# Side-chain changes in a nanobody against bacterial polynucleotide kinase

The target was a bacterial polynucleotide kinase, an enzyme that phosphorylates the 5′ ends of nucleic acids.

Target sequence, possibly a single domain: MFRSLRQAFSGKKPDVRVPHAKGLPLTDREQFGEEAESAQWIGVDLDGTLAEAVPWQGFEHIGKPVPNMVKRLRIWLEMGYRVKIVTARAQNPEEAIPPIKAWLTKNDLPELEITNAKDMDMIELWDDRCVQVVPNTGNPVGPNPEPYRRT

Starting nanobody, numbered sequentially like the target rather than by an antibody scheme: EVQLVESGGGLVQPGGSLTLSCAASGFTFWDYAMAWYRQAPGKKRELVAGIGYWGTTLYADSVKGRFTISRDNAKNSVYLQMNSLRAEDTAVYYCAAGKGYNIRYESDYDYWGQGTLVTVSS

Modelled complex:
Amino acid sequence: MFRSLRQAFSGKKPDVRVPHAKGLPLTDREQFGEEAESAQWIGVDLDGTLAEAVPWQGFEHIGKPVPNMVKRLRIWLEMGYRVKIVTARAQNPEEAIPPIKAWLTKNDLPELEITNAKDMDMIELWDDRCVQVVPNTGNPVGPNPEPYRRT
Amino acid sequence: EVQLVESGGGLVQPGGSLTLSCAASGFTFWDYAMAWYRQAPGKKRELVAGIGYWGTTLYADSVKGRFTISRDNAKNSVYLQMNSLRAEDTAVYYCAAGKGYNIRYESDYDYWGQGTLVTVSS
Repeated sequence: MFRSLRQAFSGKKPDVRVPHAKGLPLTDREQFGEEAESAQWIGVDLDGTLAEAVPWQGFEHIGKPVPNMVKRLRIWLEMGYRVKIVTARAQNPEEAIPPIKAWLTKNDLPELEITNAKDMDMIELWDDRCVQVVPNTGNPVGPNPEPYRRT
Repeated sequence: EVQLVESGGGLVQPGGSLTLSCAASGFTFWDYAMAWYRQAPGKKRELVAGIGYWGTTLYADSVKGRFTISRDNAKNSVYLQMNSLRAEDTAVYYCAAGKGYNIRYESDYDYWGQGTLVTVSS
């Protein structure tokens, strides 16, 4: 939404001096081009990751924002990363999505895409209830003695 | 009625320093991402530095470590401290403002100043 309403300056002669060049080369992401970079996304779990985990009391009940995760999310968004909320709540999207969007707005975050599924463009997932594995080994990264009580 | 007014440009010797200022009016400054762009003769306009309304900064590789962007929301101003200036920094420098959170892309900036010339020469 934020890009589709982009407008040029109007009024007297400010356009004569406004350059119209494409964006500048930036760090490592320049090699993929703008369209390719916009396709990739970071997944962030809601309950226990972006929001404090709370006992289930319905779709309207979402915990307080986790400060370090909100700070990280804001940096990603300002740097141009696409971010999706990845949450089991989205198994019931008509009930889950409006409260999550309201929660994002309440906490000075934009409306993000919300899903319960990965796709080929997800480059990483932030989730309190996952175990990272070393690629092609089946070995966990770091200690993980109890699969359920990891958080 | 939106205005972005740059100042602080001028002639400076290589290795010198300048501070550019951009005074903004006509919009709610703290809701906007701010940036400095530059254009040298015969070159495409390029991002020099950007600063988001949450405070994230972004710099072109050619200026990292030499330039610092900052903003003062109480004064509706954005600044560019330029140190260790080089001949290739010679350009017209433009202040830009965009509503939204993304600081990376030129098409996200709605308002542009008139520019201030920086000349780095012996």

The target's site comprised the helical residues Arg74, Ile75, Leu77, Glu78 and Met79 and the loop residues Gly80, Asp108 and Pro110, a mix of charged and nonpolar surface. The nanobody approached it with its CDR2 and CDR3 loops.

All structures and binding outcomes here came from computational prediction, not measurement. Each round made substitutions in the reference, the best design so far, and was judged against it.

## Round 1: K99R/R104Y

With K99R/R104Y in CDR3, predicted binding was weaker. Binder Arg104 had rested against target Leu26 and hydrogen-bonded to the Met79 backbone. In a shifted pose, tyrosine kept only the Leu26 contact. The lost bond may have mattered, but K99R could also have contributed, although neither residue at 99 steadily touched the target. The start remained the reference.

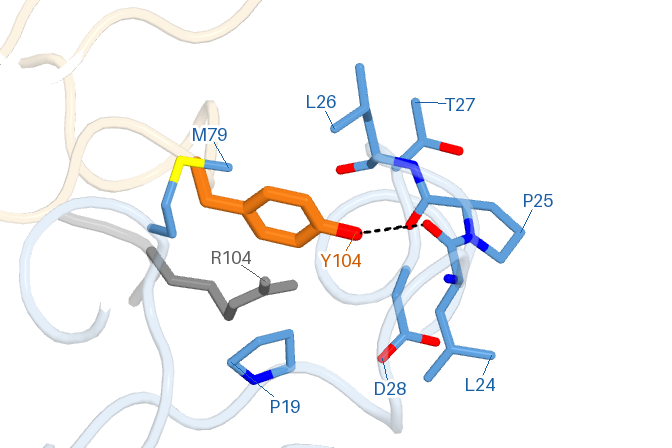
R104Y near target Leu26 and Met79, with the old side chain gray, the new one orange and target residues blue. These views use one predicted model apiece and draw its polar contacts as dashes; the discussion ignores those that don't recur across predictions.

## Round 2: W54Y/D108R

The modelled interface deteriorated with W54Y/D108R, and both were dropped. In CDR2, Trp54 had covered target Arg74, Leu77, Glu78, Asp108 and Leu109. The smaller tyrosine lost both leucines, probably burying less nonpolar surface. The binder's own Asp108, in CDR3, had lacked a steady partner. As arginine it formed a salt bridge with target Glu35 but approached the like-charged Arg29.

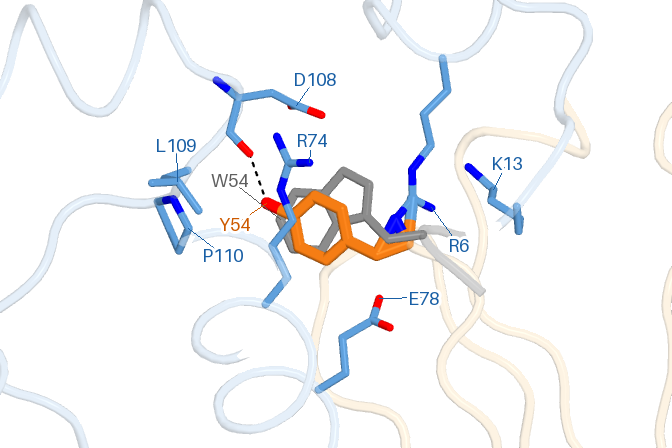
W54Y among target Arg74, Glu78, Asp108 and Leu109, with the old binder laid onto the new pose.

## Round 3: K99D

K99D had a strongly negative predicted effect and was discarded. Binder Lys99 had made no lasting target contact, yet the variant could not be placed with confidence. Contacts did not explain this. Reversing the charge may have disturbed CDR3 or disfavored approach to an acidic site.

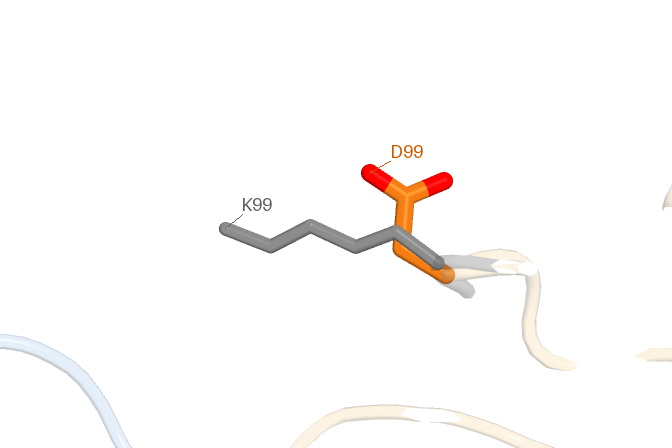
K99D, with the old binder overlaid on the new pose.

## Round 4: N102R

N102R left predicted binding about the same. In CDR3, Asn102 had only grazed target Leu77, Glu78 and Gly80. As the pose shifted, the longer arginine lay against Gly80 and formed a salt bridge with target Glu37. Such pairs may barely repay the cost of shedding water and fixing a flexible side chain. The reference was unchanged.

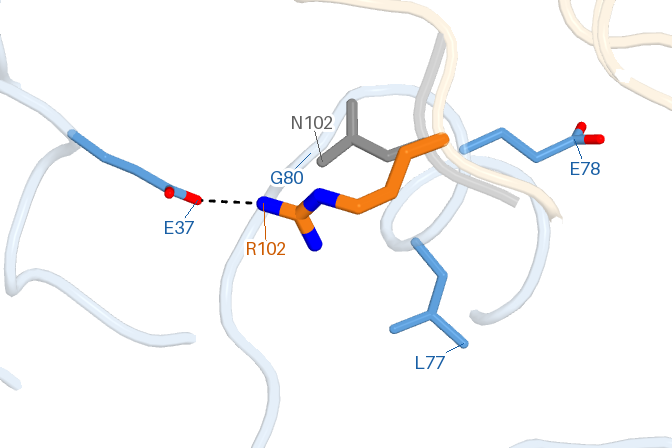
N102R in overlay, beside target Glu37, Leu77, Glu78 and Gly80.

## Round 5: W54Y

On its own, W54Y made predicted binding much weaker. Binder Trp54 had combined broad packing with a hydrogen bond to target Asp108, whereas tyrosine gave no reliable pose. The milder loss in round 2 suggested that D108R had partly compensated for the smaller ring. Tryptophan stayed.

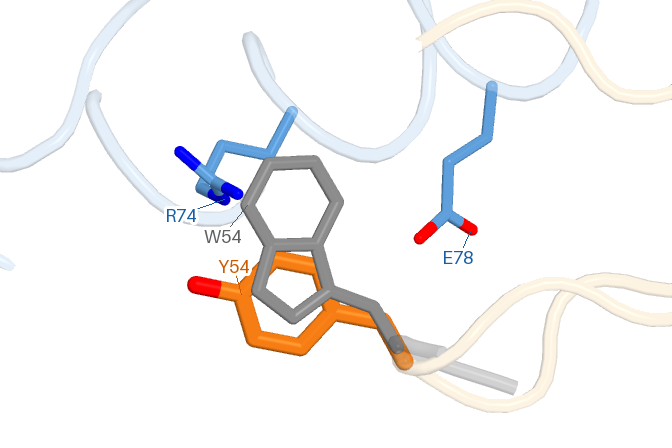
W54Y in overlay, near target Arg74 and Glu78.

## Round 6: Y101N/Y105A

Under Y101N/Y105A, the modelled interface deteriorated sharply, and the pair was rejected. In CDR3, Tyr101 had leaned on target Leu77 and Pro110, and Tyr105 on target Glu34. Without the two rings, no dependable arrangement emerged. Lost aromatic packing was a plausible cause, though the blame could not be divided.

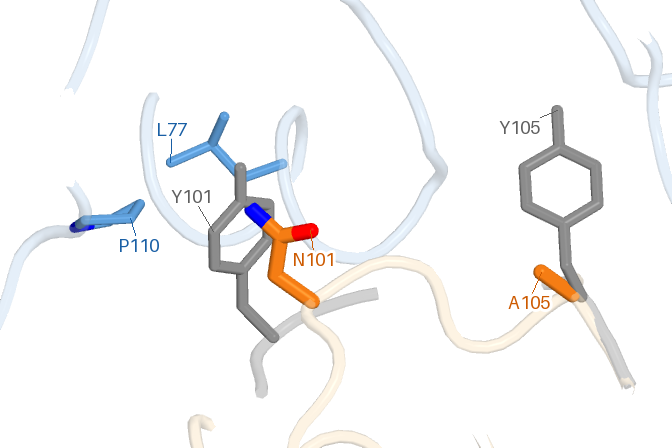
Y101N/Y105A in overlay, with target Leu77 and Pro110.

## Round 7: L58Y/N102R

With L58Y/N102R, predicted binding was stronger, and this variant became the reference. In CDR2, Tyr58 took over leucine's contact with target Met79, while binder Arg102 only brushed target Leu77 and Glu78 in the shifted pose. Since N102R alone had been neutral, the gain probably came from Tyr58 or its combination with arginine. An aromatic ring can interact favorably with methionine's polarizable sulfur.

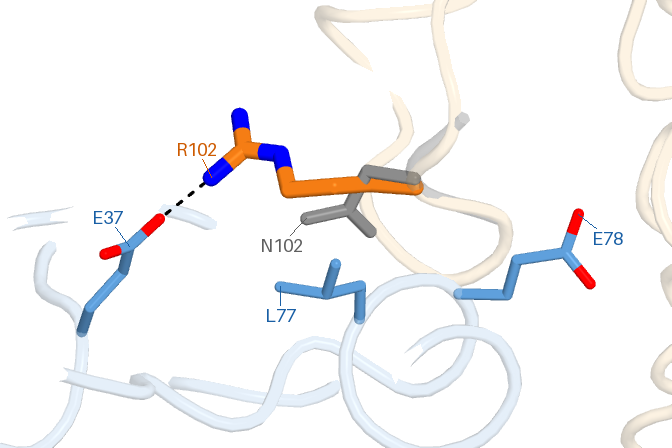
N102R in overlay, near target Glu37, Leu77 and Glu78.

## Round 8: W54D

The predicted effect of W54D was strongly negative, so the reference stood. Binder Trp54 had spanned target Arg74, Leu77, Glu78 and Pro110, but with aspartate the nanobody's placement was uncertain. A short carboxylate offers little packing surface and would probably be repelled by target Glu78 and Asp108.

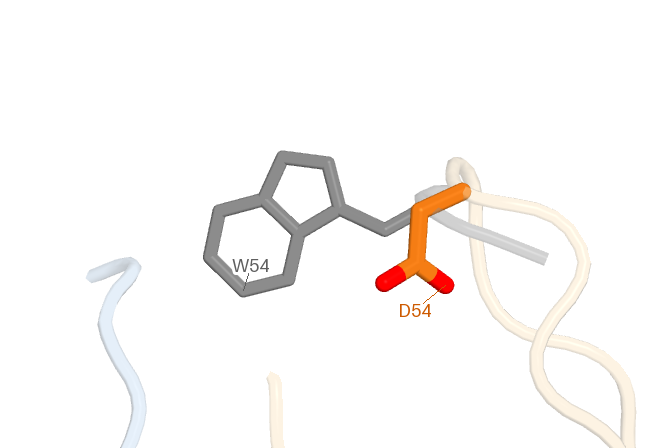
W54D, with the old binder superimposed on the new pose.

## Round 9: G55K/Y101R

G55K/Y101R had a roughly neutral predicted effect and was not carried forward. In CDR2, Lys55 skimmed target Glu78 just as glycine had. Binder Tyr101 had packed against target Leu77, Glu78 and Pro110, while arginine scarcely reached the first two. The pose moved and binder Arg102 settled against target Gly80, perhaps offsetting the lost ring.

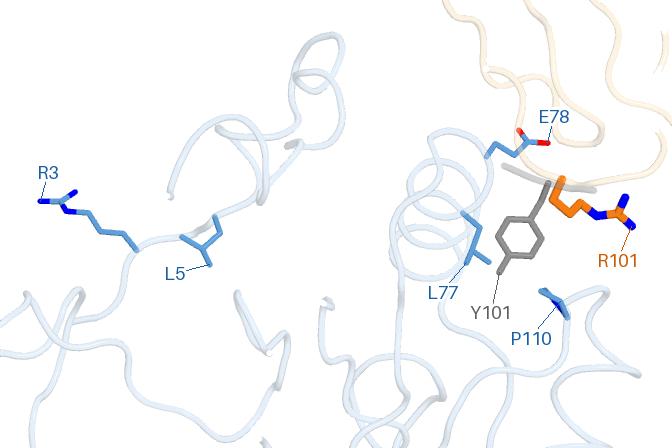
Y101R beside target Leu77, Glu78 and Pro110.

## Round 10: W54L

Predicted binding became far weaker with W54L, which was set aside. No trustworthy pose remained. Leucine is nonpolar but lacks the broad indole ring of binder Trp54 and its hydrogen-bond donor for target Asp108. Together with the tyrosine and aspartate variants, this suggested that the site suited tryptophan's particular size and shape.

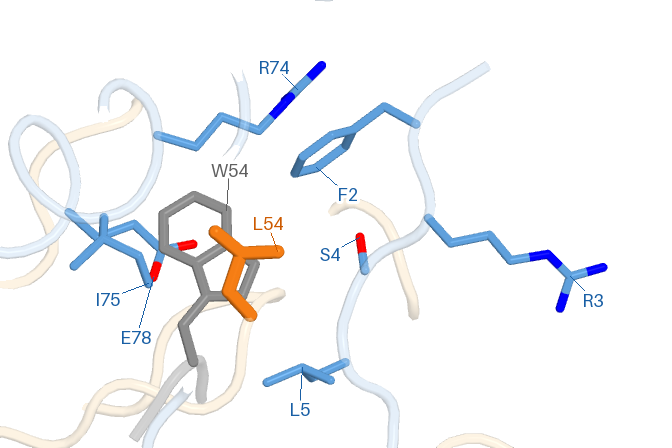
W54L near target Arg74, Ile75 and Glu78.

## Round 11: W30S/Y53T

The modelled interface improved with W30S/Y53T, and both substitutions entered the reference. Neither tryptophan nor serine at CDR1 position 30 held a steady target contact. In CDR2, Thr53 kept tyrosine's backbone hydrogen bond to target Glu78. The contacts thus left the gain unexplained, though removing bulk at either position may have allowed the accompanying shift in pose.

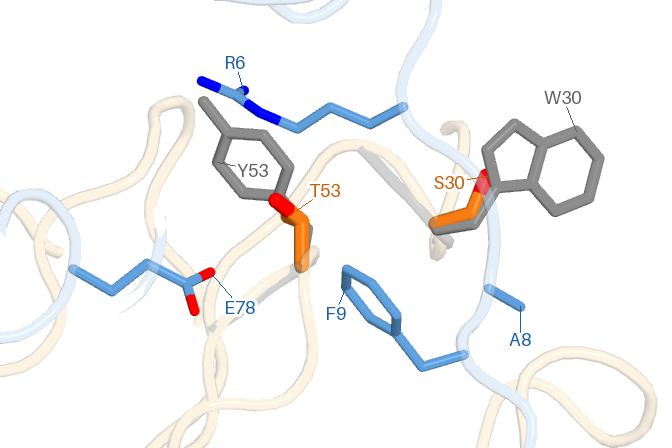
W30S/Y53T in overlay, with target Arg6, Ala8, Phe9 and Glu78.

## Round 12: Y58L/K99D

Y58L/K99D weakened predicted binding and was not kept. Binder Leu58 still met target Met79, as tyrosine had, and position 99 remained without a steady partner in the altered pose. Losing the ring may have hurt, but K99D had been harmful alone in round 3 and could have accounted for the decline.

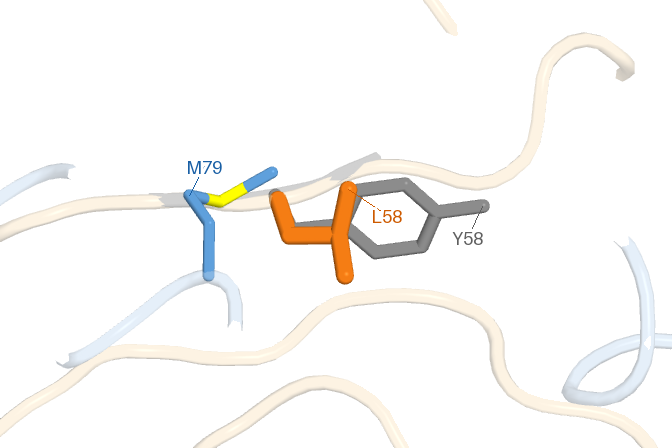
Y58L in overlay, next to target Met79.

## Round 13: T53K

T53K had a positive predicted effect and joined the reference. Like threonine, binder Lys53 hydrogen-bonded through its backbone to target Glu78, and in an adjusted pose it added a salt bridge with target Asp108. The long, positively charged side chain probably helped by reaching an acid that neither tyrosine nor threonine had engaged from this position.

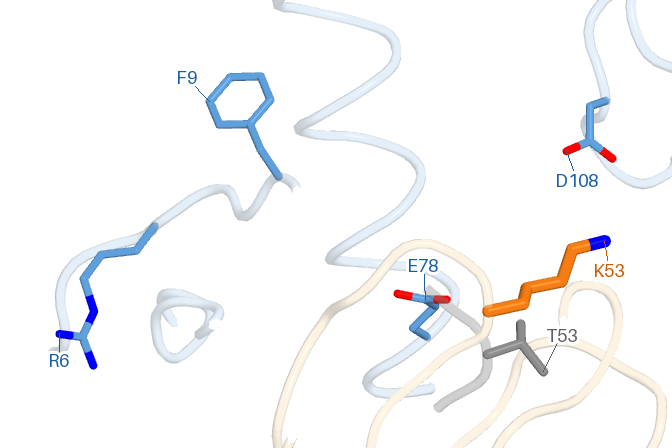
T53K with target Arg6, Phe9, Glu78 and Asp108.

## Round 14: G52E/R102S

After G52E/R102S, predicted binding was much weaker, and the reference held. Binder Gly52 had lightly touched target Glu78, and Arg102 had lain at the fringe of target Leu77, Glu78 and Gly80. The variant found no convincing pose. Glutamate may have crowded CDR2 and repelled Glu78, while losing arginine also made the binder more negative. Neither substitution was tested alone.

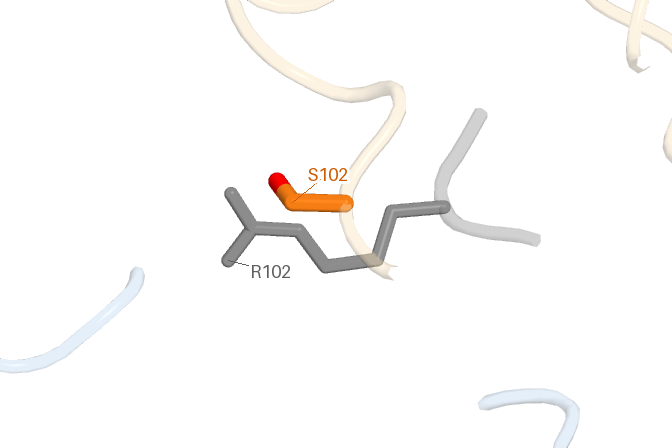
R102S, with the old binder laid over the new pose.

## Round 15: Y59F/I103T

Y59F/I103T caused the modelled interface to deteriorate, and neither was retained. Binder position 59 had no persistent contact either way. In CDR3, Ile103 had packed against target Glu78 and shared a backbone-to-backbone hydrogen bond with it. Threonine bonded to that backbone but lost the packing.

As the pose shifted, binder Thr56 and Tyr58 lost their hold on target Met79, and Tyr101 its packing on Glu78. The smaller, polar threonine may have seated the loops less well, though a role for Y59F could not be excluded.

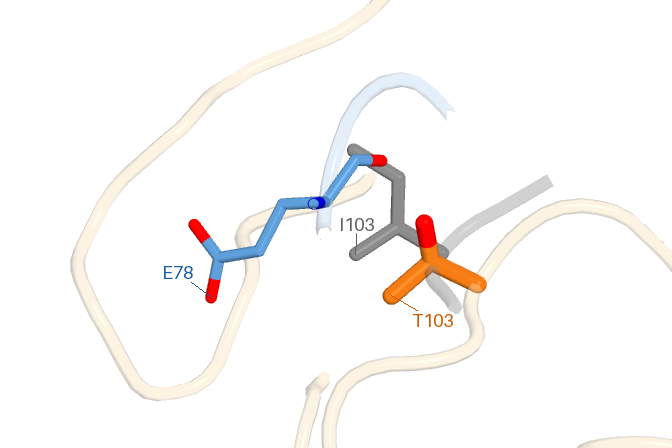
I103T in overlay, beside target Glu78.

## What the target wants from a binder

The best design, from round 13, differed from the start by W30S/Y53K/L58Y/N102R. Its predicted binding was far stronger than the start's, and its interface was modelled with confidence.

Final sequence: EVQLVESGGGLVQPGGSLTLSCAASGFTFSDYAMAWYRQAPGKKRELVAGIGKWGTTYYADSVKGRFTISRDNAKNSVYLQMNSLRAEDTAVYYCAAGKGYRIRYESDYDYWGQGTLVTVSS

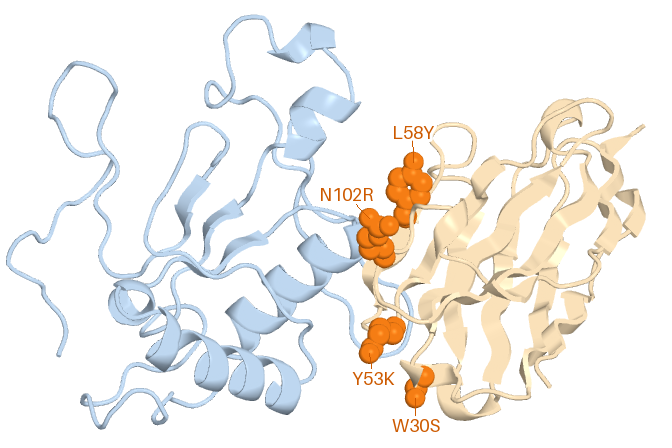
The whole final complex, with the target pale blue, the binder pale orange and side chains that differ from the start as orange spheres.

The predictions favored a binder gathered around target Glu78, which was hydrogen-bonded by binder Lys53, Trp54, Thr56 and Ile103. In CDR2 they preferred tryptophan at 54 for broad packing, lysine at 53 to pair with target Asp108, and probably an aromatic ring at 58 against target Met79.

In CDR3, where the evidence came mostly from paired substitutions, they leaned toward nonpolar isoleucine at 103 and arginine at 104. Binder Tyr101 covered target Leu77, Glu78 and Pro110, and Tyr105 met target Gly80, although arginine at 101 was tolerated alongside G55K.

The predictions argued against shrinking binder Trp54, removing the tyrosines at 101 and 105 together, or placing acidic residues at 54, 99 and possibly 52. Added positive charge was not a general remedy: its clearest predicted benefit came at 53, where it met a target acid while preserving the existing backbone bond.